Target, an EVE domain-containing protein from an unclassified Conexibacter: MSTTWVLTCSPENYAATRAHAFGAIGIKQRNRRRASRIAVDDRVVLYLTGLQELAASVVVTGALTPNDELIWPDRSGTIDIYPWRFPTRPEHVPDEAEWIPAATLVDALDHIQKWPRAHWTLAFQGQLRPVSAHDEQVLVERLRAAETATVGS

Starting binder, an 88-residue minibinder: NEMDPEDVEQEIYELIILLRAIARIIRGLYEEIRETRARGSSREDRARVRDLYRQIRELERLAIRFARRLEELLAMRARQRRREARRQ

The site on the target has an arginine-rich helical stretch, R30 to R34, and a patch formed by W115, P116, A118, H119, L122 and Q125, mostly in loops. The binder's first helix spans both regions, while its second lies against W115, P116 and H119.

All structures here are computed, and whether binding rises or falls is a prediction that no experiment has checked. Each mutant is made from and compared with the reference, the best design so far, which is initially the starting binder. Every change is in the binder.

## Mutant 1

What does Y13F/L29Q do in the first helix?

Result: The modelled interaction gets weaker. In the reference, Y13 rests against target R30 and L29 against target H119. Phenylalanine drops the hydroxyl and glutamine makes a nonpolar contact polar. Either could matter, but the mutant cannot be placed reliably on the target, so its contacts are unknown.

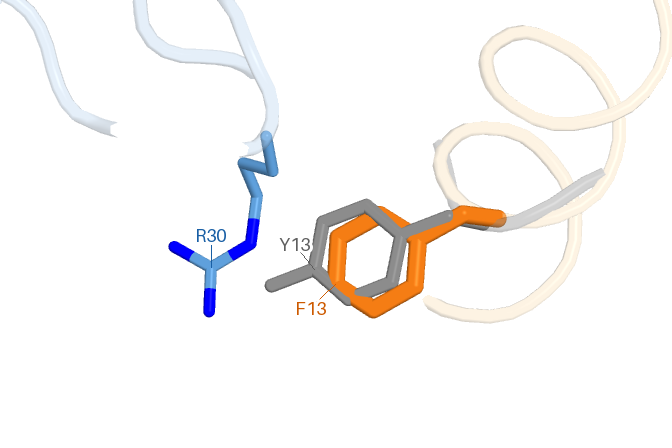
Y13F beside target R30, with the old side chain in gray, the new one in orange and the target in blue. These views use one predicted model apiece and draw its polar contacts as dashes; the discussion ignores those that don't recur across predictions.

## Mutant 2

How does E14L/L62Q, one change in each helix, fare?

Result: The modelled interaction becomes far weaker, and no dependable binding geometry emerges. Leucine cannot keep the salt bridge from E14 to target R34, and glutamine probably suits the nonpolar faces of target W115 and P116 less well than L62 does.

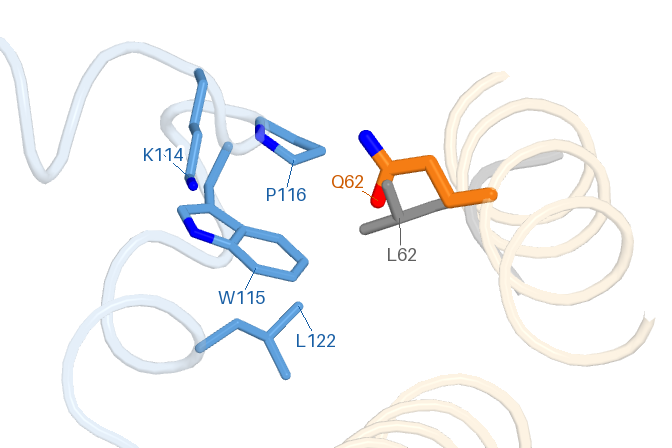
L62Q with target K114, W115, P116 and L122.

## Mutant 3

What follows from Q55R/R86A in the second helix?

Result: Predicted binding weakens, and the binder's placement is uncertain. Q55 normally hydrogen-bonds to target H119, whereas R86 has no lasting contact with the target. That makes the longer, charged side chain at 55 the likelier cause, although the changes are not tested separately.

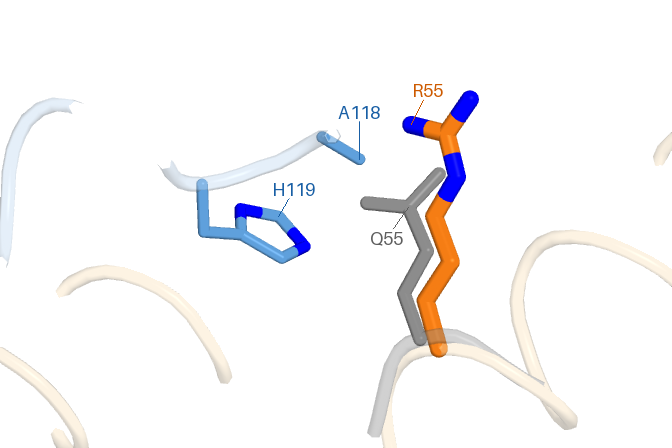
Q55R near target A118 and H119.

## Mutant 4

What if Y13W/I25G enlarges one side chain and removes another?

Result: This pair weakens the modelled interaction. W13 still lies against target R30, but G25 gives up the packing of isoleucine against target H119 and L122. That loss is a plausible cause, and glycine may also loosen the first helix.

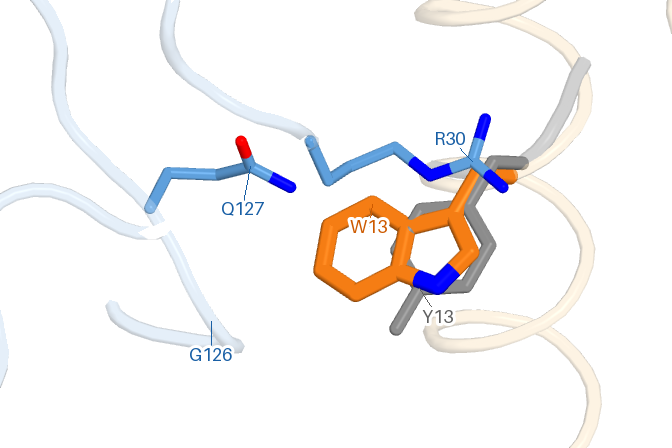
Y13W with target R30, G126 and Q127.

## Mutant 5

How do the adjacent changes Y13R/E14F affect the interface?

Result: The interaction is weaker in the model. R13 loses the tyrosine's hold on target R30, and F14 only grazes target Q125 instead of pairing with R34. Binder E11 takes up a salt bridge to R34, but apparently cannot compensate: the bridge from binder E6 to target R32 and the hydrogen bond from binder Q10 to target N31 also disappear.

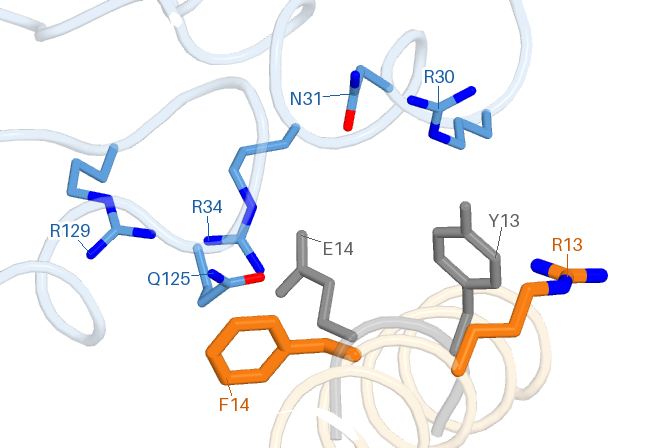
Y13R/E14F among target R30, N31, R34, Q125 and R129.

## Mutant 6

What happens with E14Y/Q55N?

Result: The modelled interaction loses strength. Y14 trades the salt bridge to target R34 for glancing contact with W115 and Q125. The shorter N55 brushes target A118 and H119 without the glutamine's hydrogen bond. Both positions thus exchange a defined polar interaction for a marginal one, which probably explains the decline.

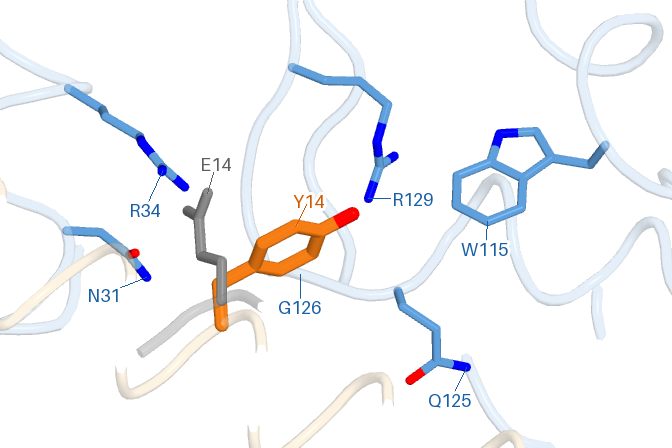
E14Y with nearby target residues, including R34, W115 and Q125.

## Mutant 7

What is the effect of replacing two glutamines with Q10W/Q55A?

Result: Predicted binding is much weaker, with no trustworthy arrangement of the complex. In the reference, Q10 hydrogen-bonds to target N31 and Q55 to target H119. Alanine's side chain cannot make such a bond, and tryptophan may be too bulky beside the target's helix.

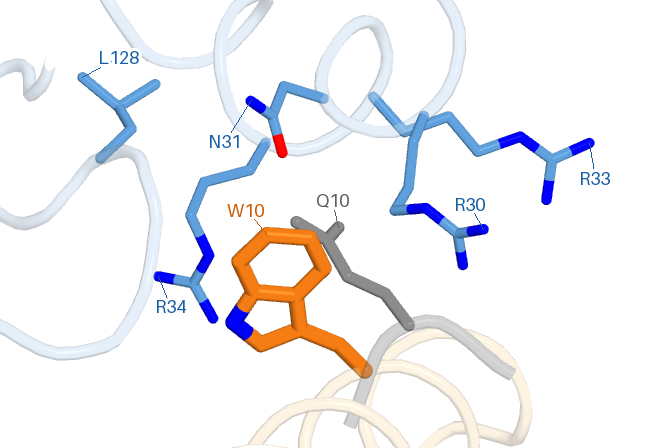
Q10W with target R30, N31, R33, R34 and L128.

## Mutant 8

How does the site respond to the aromatic rings of L18F/L62Y?

Result: The modelled interaction is about as strong as before, so the starting binder remains the reference. F18 keeps the contacts with target W115 and Q125 and reaches R129. Y62 stays against target W115 and P116 and adds a hydrogen bond to the K114 backbone, while binder D7 stops packing against target R33. There seems to be room for rings around W115, though extra contacts bring no clear predicted gain here.

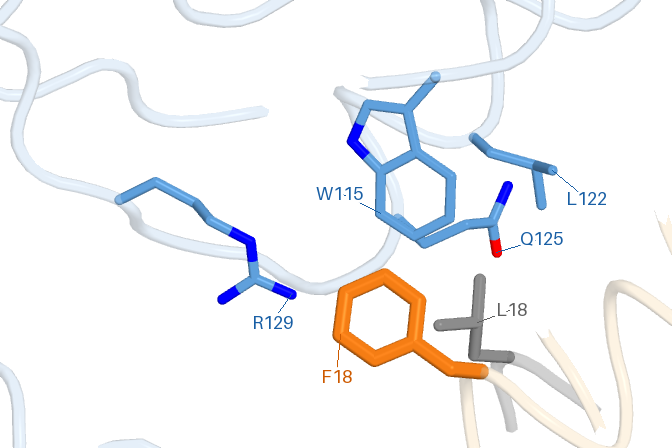
L18F with target W115, L122, Q125 and R129.

## Mutant 9

What does D4G/L29K do?

Result: It greatly weakens the modelled interaction and leaves the binder without a well-defined position. Glycine removes the loop side chain that forms a salt bridge with target R33, and lysine puts a charge where L29 meets target H119. Both make the binder more positive, which may be unfavorable at an arginine-rich site.

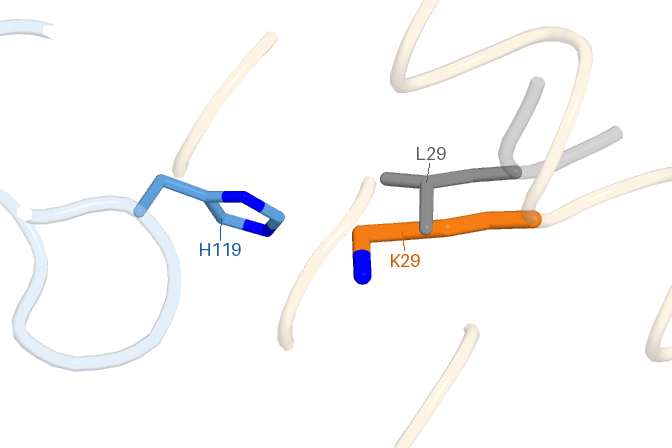
L29K beside target H119.

## Mutant 10

What comes of introducing opposite charges with Y13R/Q55E?

Result: A far weaker interaction is predicted, and the new contacts cannot be read reliably. R13 may be repelled by target R30, against which the tyrosine rests. E55 keeps roughly the shape of glutamine but lacks its amide donor, which could upset the hydrogen bond to target H119.

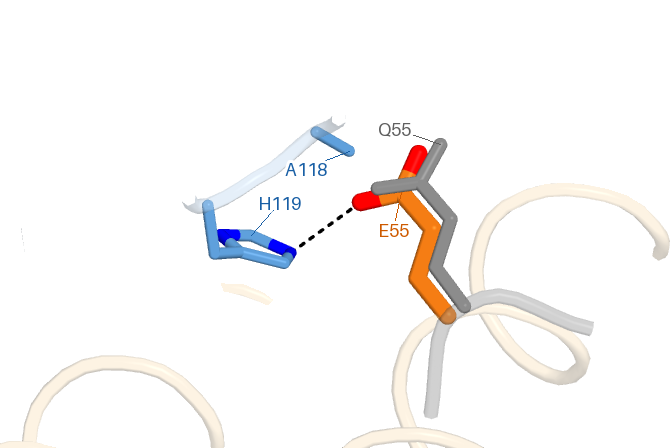
Q55E near target A118 and H119.

## Mutant 11

How does E6Y/L59W compare with the reference?

Result: The modelled interaction is much weaker, with no convincing fit to the target. Tyrosine lacks the charge that lets E6 pair with target R32 and R33. Tryptophan may also crowd the spot where L59 meets target H119.

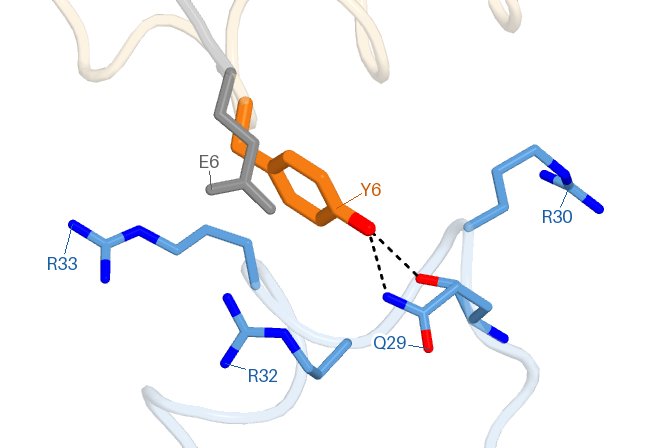
E6Y with target Q29, R30, R32 and R33.

## Mutant 12

What happens when the first helix carries I17G/L18Y?

Result: The modelled interaction gets stronger, and this mutant becomes the reference. Y18 lies against target W115 and Q125 as the leucine does, and position 17 only skims Q125 with either residue. A tyrosine ring may suit that partly aromatic, partly polar surface, but these contacts do not show which change helps.

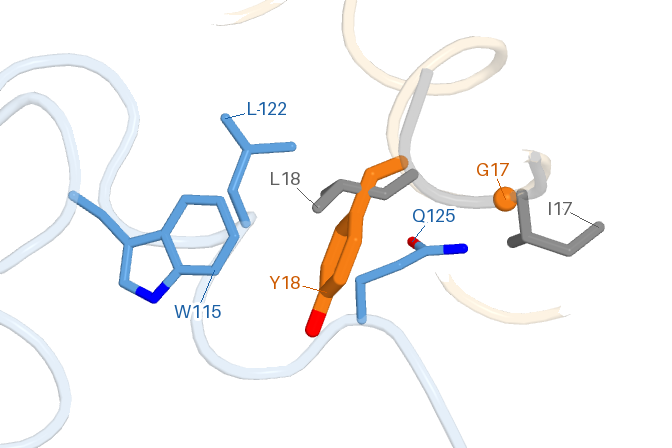
I17G/L18Y with target W115, L122 and Q125.

## Mutant 13

What if E6K/Y18L reverses a charge and restores the leucine?

Result: Predicted binding is weaker than for mutant 12. K6 loses the glutamate's salt bridges to target R32 and R33 and finds no stable partner, as expected for a positive charge facing arginines. L18 still contacts target W115 and Q125, so the visible loss is at position 6, though removing the ring may contribute.

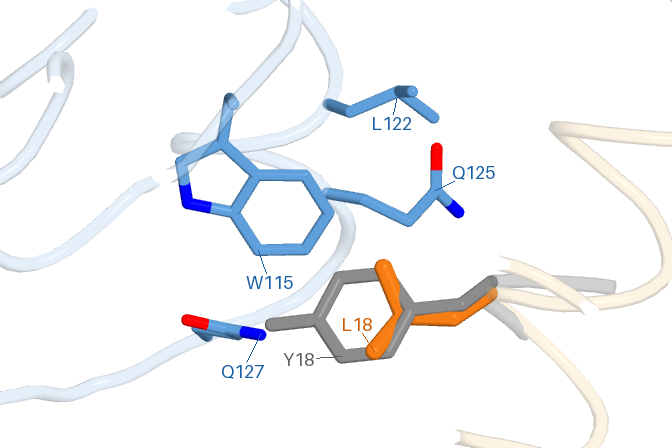
Y18L with target W115, L122, Q125 and Q127.

## Mutant 14

Where does Y13E/I22R lead?

Result: The modelled interaction weakens sharply, and the complex has no reliable geometry. In the current reference, Y13 both lies against target R30 and hydrogen-bonds to it, while I22 meets target L122. Glutamate could in principle pair with R30, but losing the ring, placing a charge against L122, or both, may cost more.

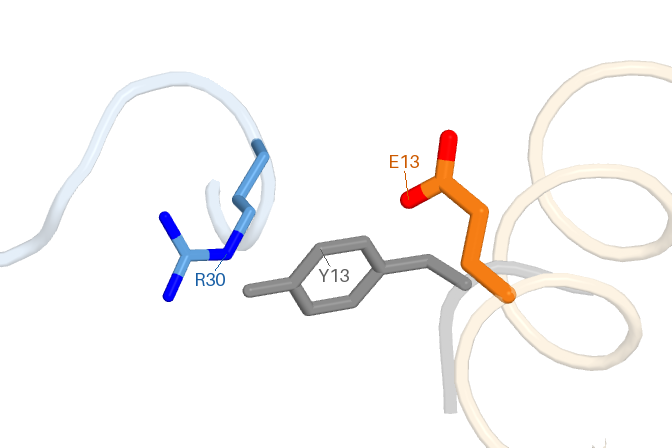
Y13E beside target R30.

## Mutant 15

How does the binder fare with Y13K/L59F?

Result: Computed binding is far weaker, and where the binder sits is unclear. Lysine replaces the ring next to target R30 with a potentially repulsive charge. Phenylalanine, like tryptophan earlier, may fit poorly in place of L59 against target H119, although neither is tested alone.

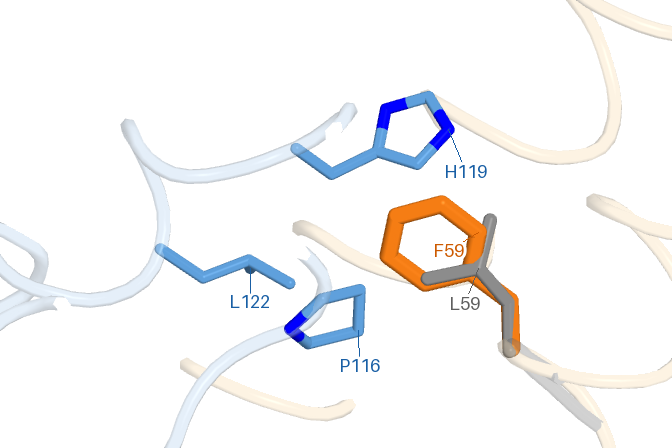
L59F, laid onto the earlier design's pose, with target P116, H119 and L122.

## Mutant 16

What is the effect of E6N/Y18F?

Result: The modelled interaction weakens. N6 still touches target R33 but forms no salt bridge with it or R32, and binder Q10 loses its hydrogen bond to target N31. F18 retains the packing against target W115 and Q125. The lost polar contacts offer an explanation, but a role for the tyrosine hydroxyl remains possible.

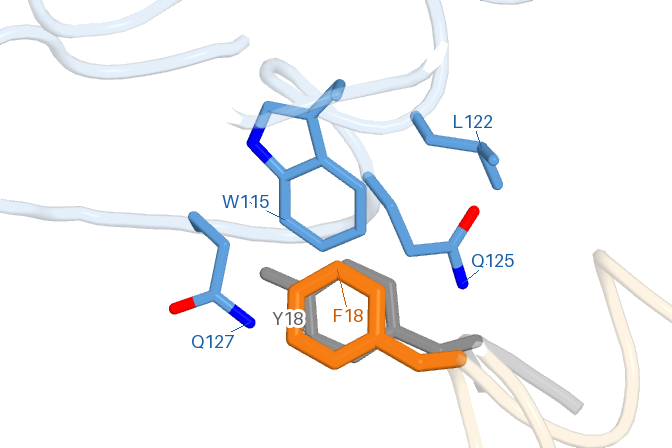
Y18F with target W115, L122, Q125 and Q127.

## Mutant 17

What does E14D/E71R do?

Result: It strengthens the modelled interaction, and both changes join I17G/L18Y in the new reference. The shorter D14 preserves the salt bridge to target R34. Position 71, in the second helix, has no persistent target contact before or after, so the contacts leave the gain unexplained.

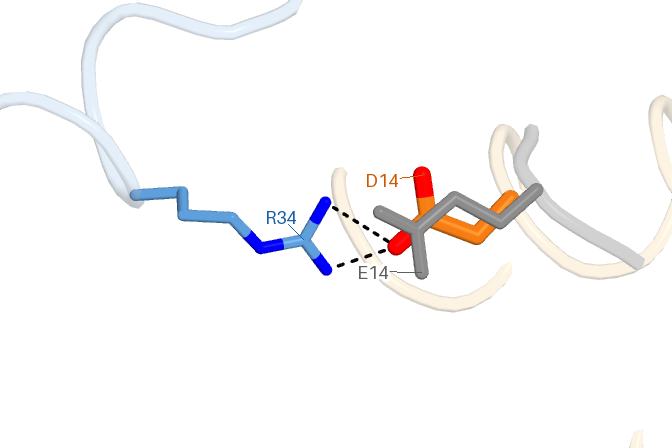
E14D beside target R34.

## Mutant 18

What if E9Q/D14E neutralizes one acid and lengthens another?

Result: The predicted interaction grows stronger, making this mutant the reference. E14 pairs with target R34 just as D14 does, and position 9, in the first helix, makes no steady contact in either form. Binder Y13 even loses its hydrogen bond to target R30. Nothing in these contacts accounts for the improvement.

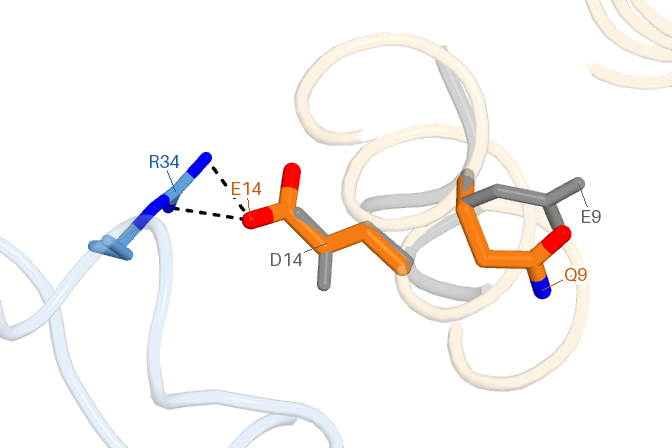
E9Q/D14E with target R34.

## What the predictions favor

Mutant 18 is the best design overall, with a far stronger modelled interaction than the starting binder. It carries E9Q/I17G/L18Y/E71R, position 14 having returned to glutamate.

Final binder: NEMDPEDVQQEIYELIGYLRAIARIIRGLYEEIRETRARGSSREDRARVRDLYRQIRELERLAIRFARRLRELLAMRARQRRREARRQ

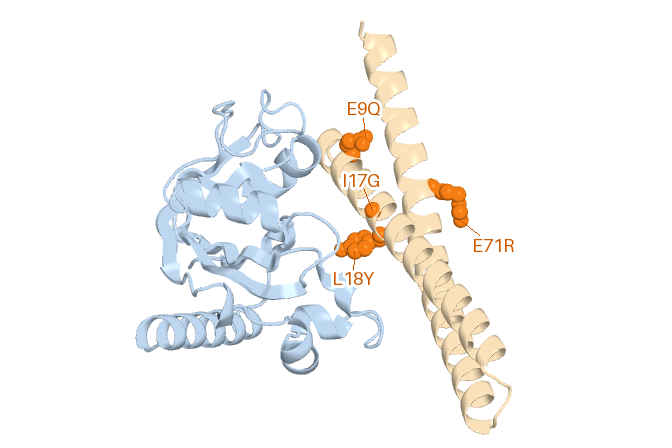
The final complex, with the target in pale blue, the binder in pale orange and side chains that differ from the start as orange spheres.

Along the target's arginine-rich helix, the predictions favor acidic partners. Binder D4 and D7 pair with target R33, E6 with R32 and R33, and either glutamate or aspartate at 14 with R34. In the final model, binder Q10 hydrogen-bonds to target N31 and the backbone of R30 and R34, while the ring of binder Y13 rests against R30.

On the neighboring patch, they favor mainly nonpolar packing. Binder Y18, L62 and F66 gather around target W115, where rings appear tolerated, with A21 against Q125 and E58 against P116. The binder's aliphatic I22, I25, L29 and L59 cover target H119 and L122, and its Q55 supplies a hydrogen bond to H119.

The predictions argue against removing the interface acids, putting positive charge opposite the arginines, replacing Q10 or Q55, and bringing charge, extra bulk or a gap into the packing around target H119 and L122. Because every mutant pairs two changes, these preferences are inferences. The favored design also includes Q9, G17 and R71, which make little or no target contact, so positions outside the main interface are worth exploring too.